# Side-chain swaps in a nanobody against a GIY-YIG domain-containing protein

The target is a GIY-YIG domain-containing protein: MYYVYFLKSIKDGKLYIGSTPDLKKRFRQHQQGQSKATKSRRPFKLIYYEAYSHKDDAKAREKFYKTGWGKNHMNKHLPKTLLS

The starting nanobody, numbered sequentially along its chain, is: EVQVVESGGGLVQPGGSLRLSCAASGFTLSSDFVILGWYRQAPGNQHERVAIIYVGGDTEYPDSVKGRFTISRDNAKNTGYLQMNSLKSEDTAVYYCAAVVLTENGRVYWGQGTQVTVSS

Modelled complex:
Amino acid sequence: MYYVYFLKSIKDGKLYIGSTPDLKKRFRQHQQGQSKATKSRRPFKLIYYEAYSHKDDAKAREKFYKTGWGKNHMNKHLPKTLLS
Amino acid sequence: EVQVVESGGGLVQPGGSLRLSCAASGFTLSSDFVILGWYRQAPGNQHERVAIIYVGGDTEYPDSVKGRFTISRDNAKNTGYLQMNSLKSEDTAVYYCAAVVLTENGRVYWGQGTQVTVSS
């Protein structure tokens, strides 16, 4: 399985969106400071993920969520999740 | 019941020291990969993070307390600590412990707070 996931920074309240074949491992890597993109924004809460059987579908979904259309989609369909 | 409980607050003179404790129950600091943080809030202000200790043991402090405050943890006692030295009147606040529990997807447990007052 391949995952697209949303982390919410407890420090700045903003999202980080990524994809990975191993969600538990990747979440710990972010929290341990092993990603330059997220190290300064720690700690994080894992608020949402989607699972795909194919890597390319997960990567395409990650790209979608990083667009303006993707942000409108998440706000429409995940309003309570994004506030959690 | 799952919670963190702060203790050790009180009244202290400028230049004095206090040690705050954060006792965790319902989860284990080591086996649940817990990140501990100390936050403070003075009346009329937003909360400020004053210390954090990550799973790997690295720590962060803002410039306002760096060199004066030290966060630590004792996994055997399931307790975190904030040693506060060289206290100033501007350190007066309610201090909160927060536990970020990675095995619960980074769920945050907040304590009810302990008052620290630095006054002559």

All structures and outcomes here are computed predictions, not laboratory measurements.

## Y54D

Q: What happens when Y54D puts aspartate in place of a tyrosine in the nanobody's CDR2 loop?

A: Predicted affinity is far lower than for the parent, meaning the best design so far, here the starting sequence. Y54 lies against the target's R42, while the candidate has no reliable bound pose. Aspartate could pair with arginine, but its charge apparently cannot replace the ring's broad surface.

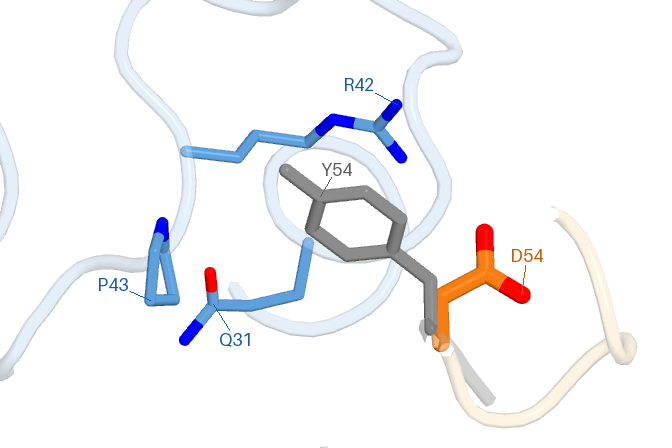
Y54D is overlaid on the parent's pose, with the old side chain gray, the new one orange, and target residues Q31, R42 and P43 blue. In every panel, a dashed line is a polar contact in that particular model; the text goes by what most predictions agree on, which may be fewer bonds.

## E60Q/G106Y

Q: How does E60Q/G106Y fare, changing CDR2 and CDR3 together?

A: It is predicted to bind much more weakly. In the parent, E60 forms a salt bridge with the target's R42, and G106 grazes the target's I10, F27, F44 and K45. The candidate cannot be placed with confidence. Lost charge or crowding by tyrosine could each be responsible.

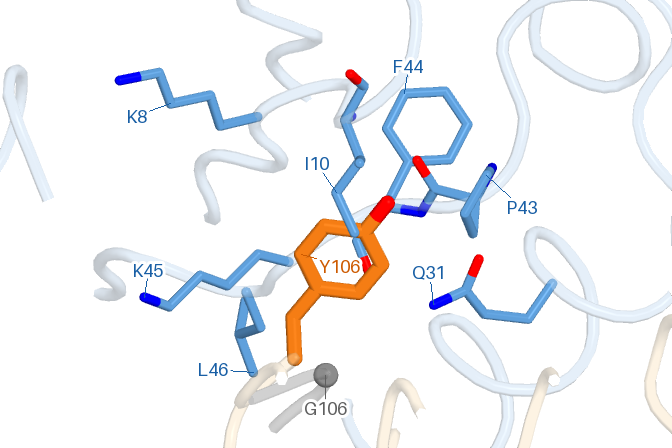
G106Y is overlaid on the parent's pose near target residues including I10, F44 and K45.

## I35L

Q: Does it matter if I35L moves a side-chain branch in CDR1?

A: The swap is expected to reduce affinity sharply. I35 rests against the target's Q31, and with leucine no convincing complex emerges. The two side chains are hydrophobic and alike in size, so shape is the likely issue.

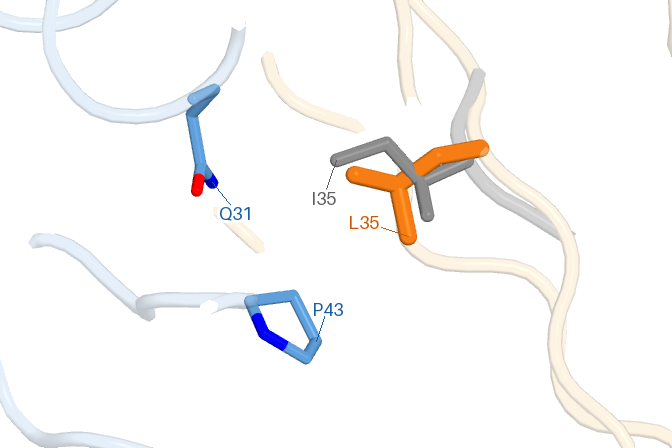
I35L is shown beside target residues Q31 and P43.

## E60G/G106Q

Q: What about E60G/G106Q, which removes a CDR2 side chain and adds one in CDR3?

A: Predicted affinity falls far below the parent's, and the binding geometry is uncertain. Glycine cannot keep E60's salt bridge to the target's R42, while glutamine adds bulk where G106 skims the target near F44 and K45. The two effects cannot be separated.

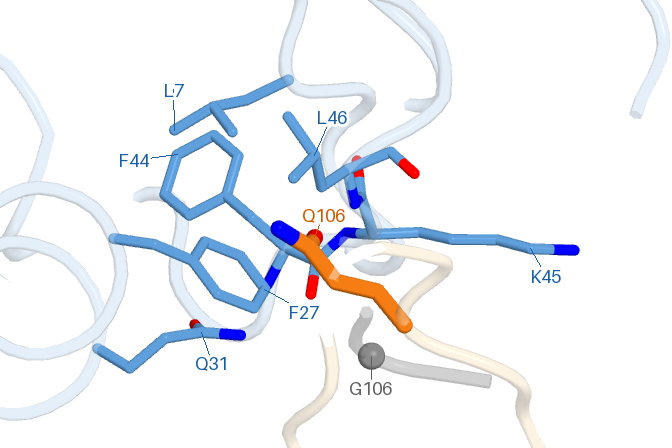
G106Q is superimposed on the parent's pose near target residues including F27, F44, K45 and L46.

## N105V

Q: What does N105V do by making a polar CDR3 residue hydrophobic?

A: The candidate is predicted to bind far more weakly, with no dependable pose. N105 sits against the target's L46, and their backbones share a hydrogen bond. Valine has the same backbone groups, but branching so near the main chain may disfavor the loop shape that aligns them.

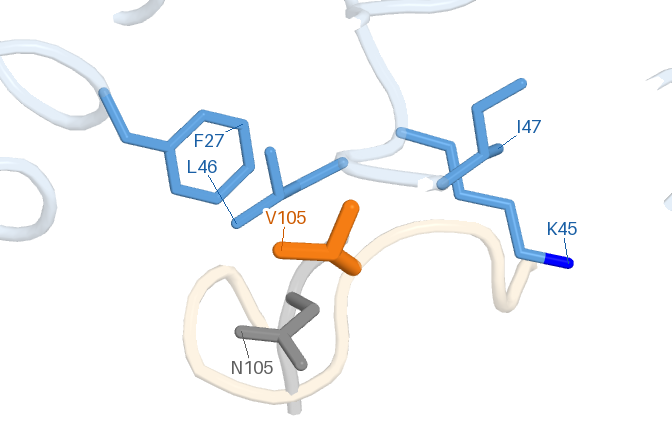
N105V is overlaid on the parent's pose beside target residues F27, K45, L46 and I47.

## Y54F

Q: Suppose Y54F removes only the hydroxyl from the CDR2 tyrosine. What follows?

A: Predicted affinity is higher, and this candidate becomes the parent. Both rings lie against the target's R42, so the contacts alone do not explain the gain. Perhaps the hydroxyl costs more to strip of water than it returns at the interface.

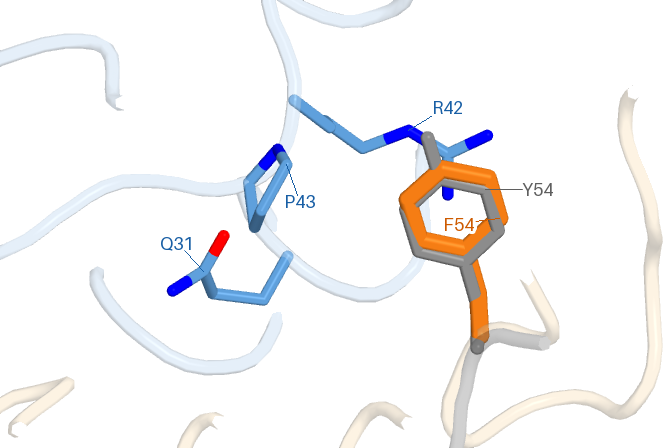
Y54F appears with target residues Q31, R42 and P43.

## V100T

Q: How does CDR3 take V100T, which exchanges a methyl group for a hydroxyl?

A: The swap is expected to reduce affinity greatly. Threonine still touches the target's I10 and P43, as valine does. Neither of those side chains offers a hydrogen bond, so the likely cost is a polar group in nonpolar surroundings.

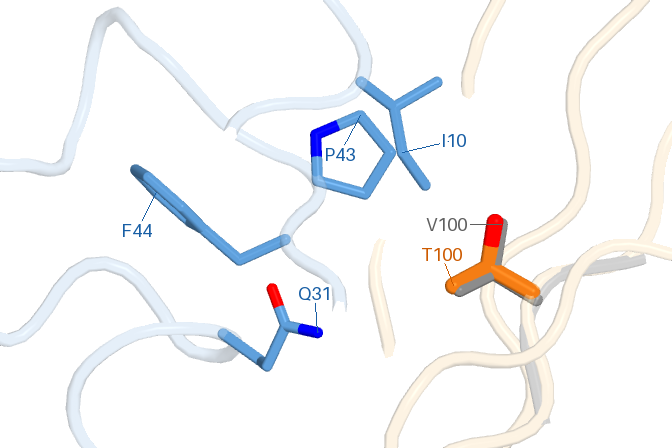
V100T is shown among target residues I10, Q31, P43 and F44.

## I52V/L102I

Q: What comes of I52V/L102I, a pair of conservative swaps in CDR2 and CDR3?

A: The candidate is predicted to bind more tightly, and both swaps carry forward. The shorter V52 gives up I52's steady contact with the target's P43, while I102 keeps leucine's contacts with the target's F27 and Q31. Elsewhere, the binder's V55 now meets the target's Q32, and the binder's E60 loses its salt bridge to the target's R42. The interface may settle differently, but neither swap can be credited from this comparison.

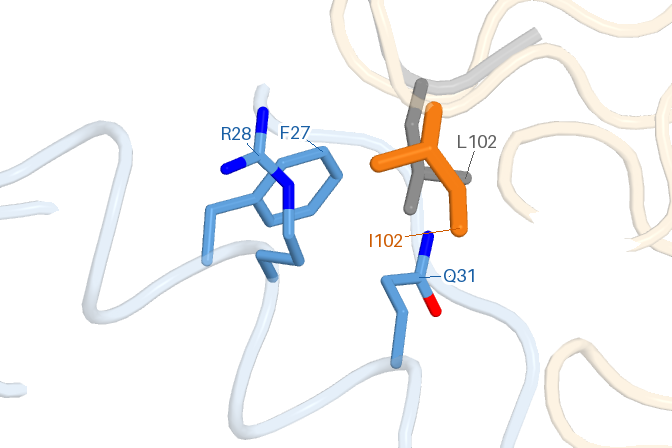
L102I is shown with target residues F27, R28 and Q31.

## F54N/V55Y

Q: What if F54N/V55Y shifts the aromatic ring one position along CDR2?

A: Predicted affinity is much lower, and no trustworthy pose results. In the parent, F54 contacts the target's R42 and V55 the target's Q32. Losing the ring at 54 echoes Y54D, though the bulk of Y55 may also contribute.

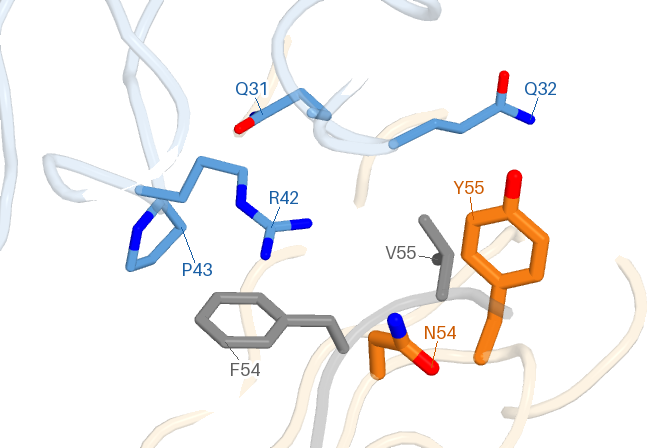
F54N/V55Y is laid onto the parent's pose near target residues Q31, Q32, R42 and P43.

## F54Y

Q: How does the current parent respond when F54Y restores the CDR2 hydroxyl?

A: The candidate is predicted to bind much more weakly. Tyrosine still lies against the target's R42 and adds a hydrogen bond to its backbone, but the binder's framework residue R49 loses its own bond to that backbone. The new interaction may simply displace a more useful one.

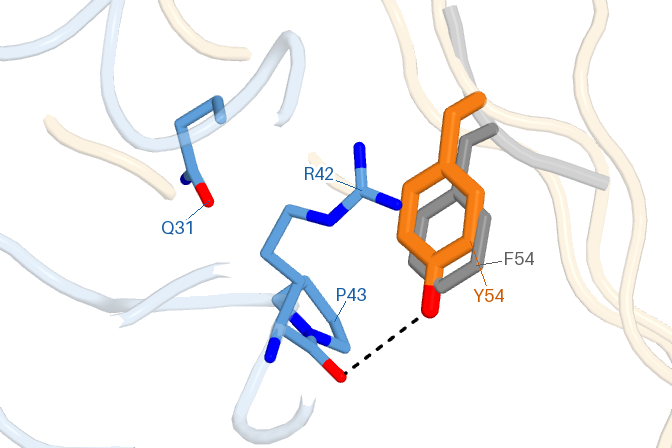
F54Y appears beside target residues Q31, R42 and P43.

## I35L in the current parent

Q: What does I35L do in CDR1 now that the other loops have changed?

A: Once again, predicted affinity is far lower. I35 here touches the target's Q31 and P43, whereas leucine keeps only P43. This supports the idea that isoleucine's branching suits the space next to Q31.

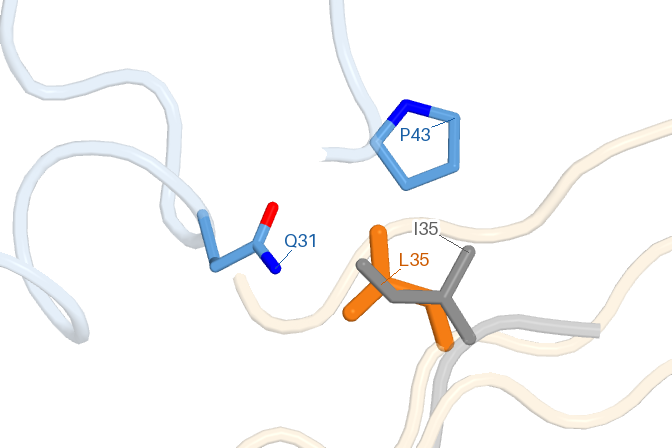
I35L is drawn with target residues Q31 and P43.

## V100R

Q: What happens when V100R brings a long, positive side chain into CDR3?

A: It is expected to reduce affinity steeply, and the nanobody's placement becomes uncertain. Valine nestles against the target's I10 and P43. Together with V100T, this suggests that the patch prefers a compact, nonpolar partner.

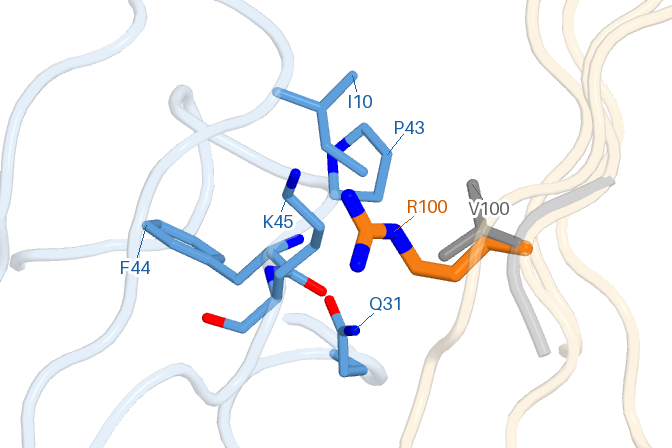
V100R is overlaid on the parent's pose among target residues I10, Q31, P43, F44 and K45.

## F33D

Q: And if F33D trades a CDR1 ring for a short acid?

A: This swap is expected to enhance affinity, and it joins the parent. F33 only brushes the target's R28, whereas D33 forms a salt bridge with it. The binder's D32 also gains a backbone hydrogen bond to R28. Unlike the ring at 54, this one seems to contribute little, so a complementary charge is a good trade.

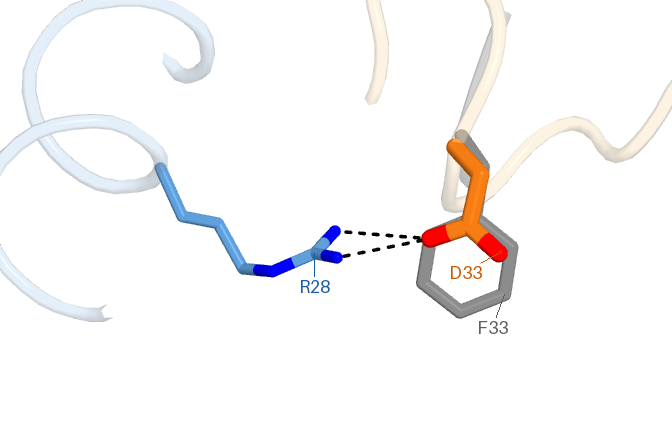
F33D is shown with target residue R28.

## I102E

Q: What does another acid do, introduced into CDR3 by I102E?

A: Predicted affinity is far lower. E102 forms a salt bridge with the target's R28 and still touches its Q31, but gives up isoleucine's contact with its F27. The binder's D33 also loses its bridge to R28, and the binder's V55 its contact with Q31. The acids appear to compete for one arginine, at the expense of hydrophobic packing.

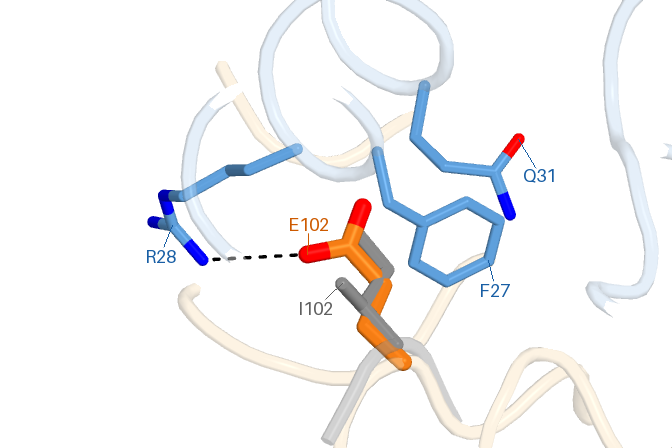
I102E appears with target residues F27, R28 and Q31.

## I102L

Q: Does anything change when I102L returns this CDR3 position to leucine?

A: Predicted affinity is about the same, and the parent keeps I102. Either isomer rests against the target's F27 and Q31. This hints that I52V matters more in the earlier paired swap, although the parent has since acquired D33.

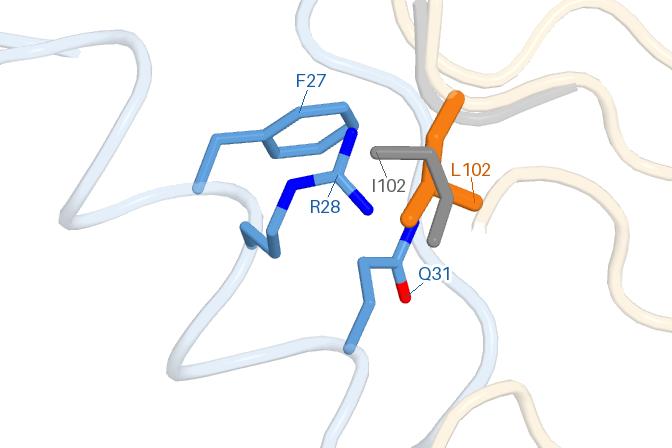
I102L is drawn beside target residues F27, R28 and Q31.

## V108K

Q: How does V108K fare, placing lysine near the end of CDR3?

A: The candidate is predicted to bind far more weakly. Valine sits snugly against the target's I10, which lysine hardly reaches. Lost hydrophobic contact is the probable cause, and a positive charge may be unwelcome on this basic surface.

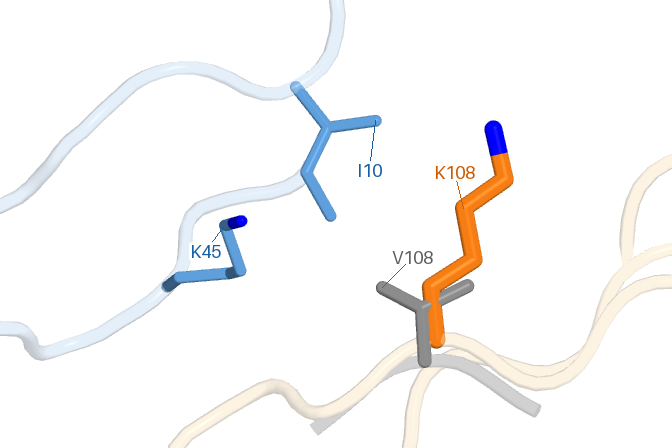
V108K is shown near target residues I10 and K45.

## I102V

Q: What if I102V shortens that CDR3 isoleucine by one carbon?

A: Predicted affinity is essentially unchanged, so the parent stays. Valine retains the contacts with the target's F27 and Q31 and also touches its R28. The position seems to need aliphatic character more than an exact shape.

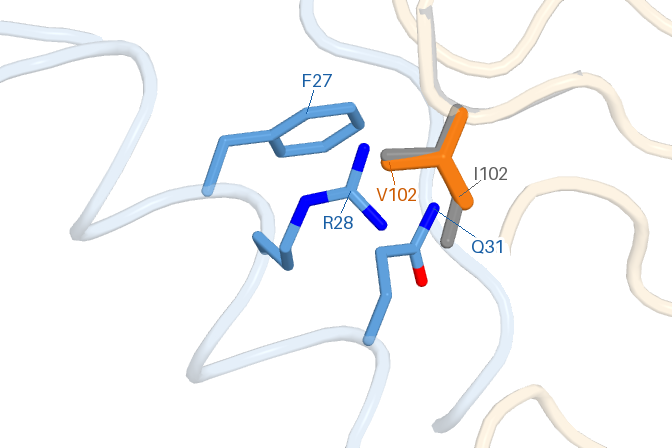
I102V is shown against target residues F27, R28 and Q31.

## D32E

Q: What is the effect of D32E, which lengthens an acid in CDR1?

A: The candidate is predicted to bind about as tightly as the parent, which keeps D32. Both residues hydrogen-bond to the target's R28 through their backbone, which probably explains why side-chain length matters little.

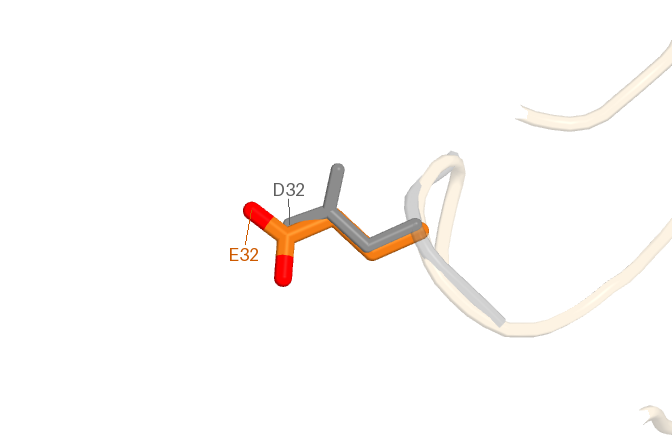
D32E is shown with no target residue near enough to draw.

## What this target wants from a binder

The best design carries F33D/I52V/Y54F/L102I and is predicted to bind far more tightly than the start: EVQVVESGGGLVQPGGSLRLSCAASGFTLSSDDVILGWYRQAPGNQHERVAVIFVGGDTEYPDSVKGRFTISRDNAKNTGYLQMNSLKSEDTAVYYCAAVVITENGRVYWGQGTQVTVSS

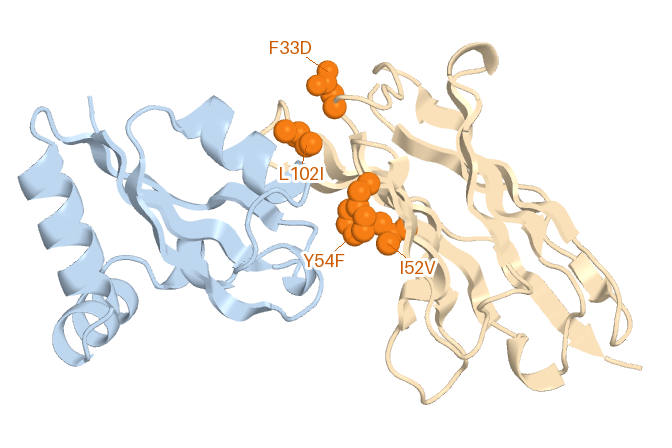
The whole complex shows the target in pale blue and the binder in pale orange, with side chains that differ from the start as orange spheres.

Along the target's helical residues F27, R28, Q31 and Q32, the predictions favor an acid at binder position 33 to pair with R28, backed by a backbone hydrogen bond from position 32. They favor isoleucine over leucine at 35, against Q31 and the nearby P43, and accept isoleucine, leucine or valine at 102, against F27 and Q31. The binder's V55 adds contact with Q31 and Q32.

At the target's loops, the predictions favor valines at binder positions 100 and 108 to cover I10, with V100 also reaching P43, and phenylalanine at 54 against R42. That arginine also receives a salt bridge from the binder's D58 and a hydrogen bond to its backbone from the binder's R49, though neither position is varied. On the target's strand, L46 pairs with the backbone of the binder's N105, where asparagine is favored over valine.

The predictions disfavor polar or charged swaps at binder positions 100, 102 and 108, and removing the ring or adding a hydroxyl at 54. Enlarging the binder's G106 is suspect, though it is only tried alongside another swap. They also disfavor the new hydrogen bond and salt bridge that come at the cost of existing ones, so each added contact is best weighed against what its neighbors lose.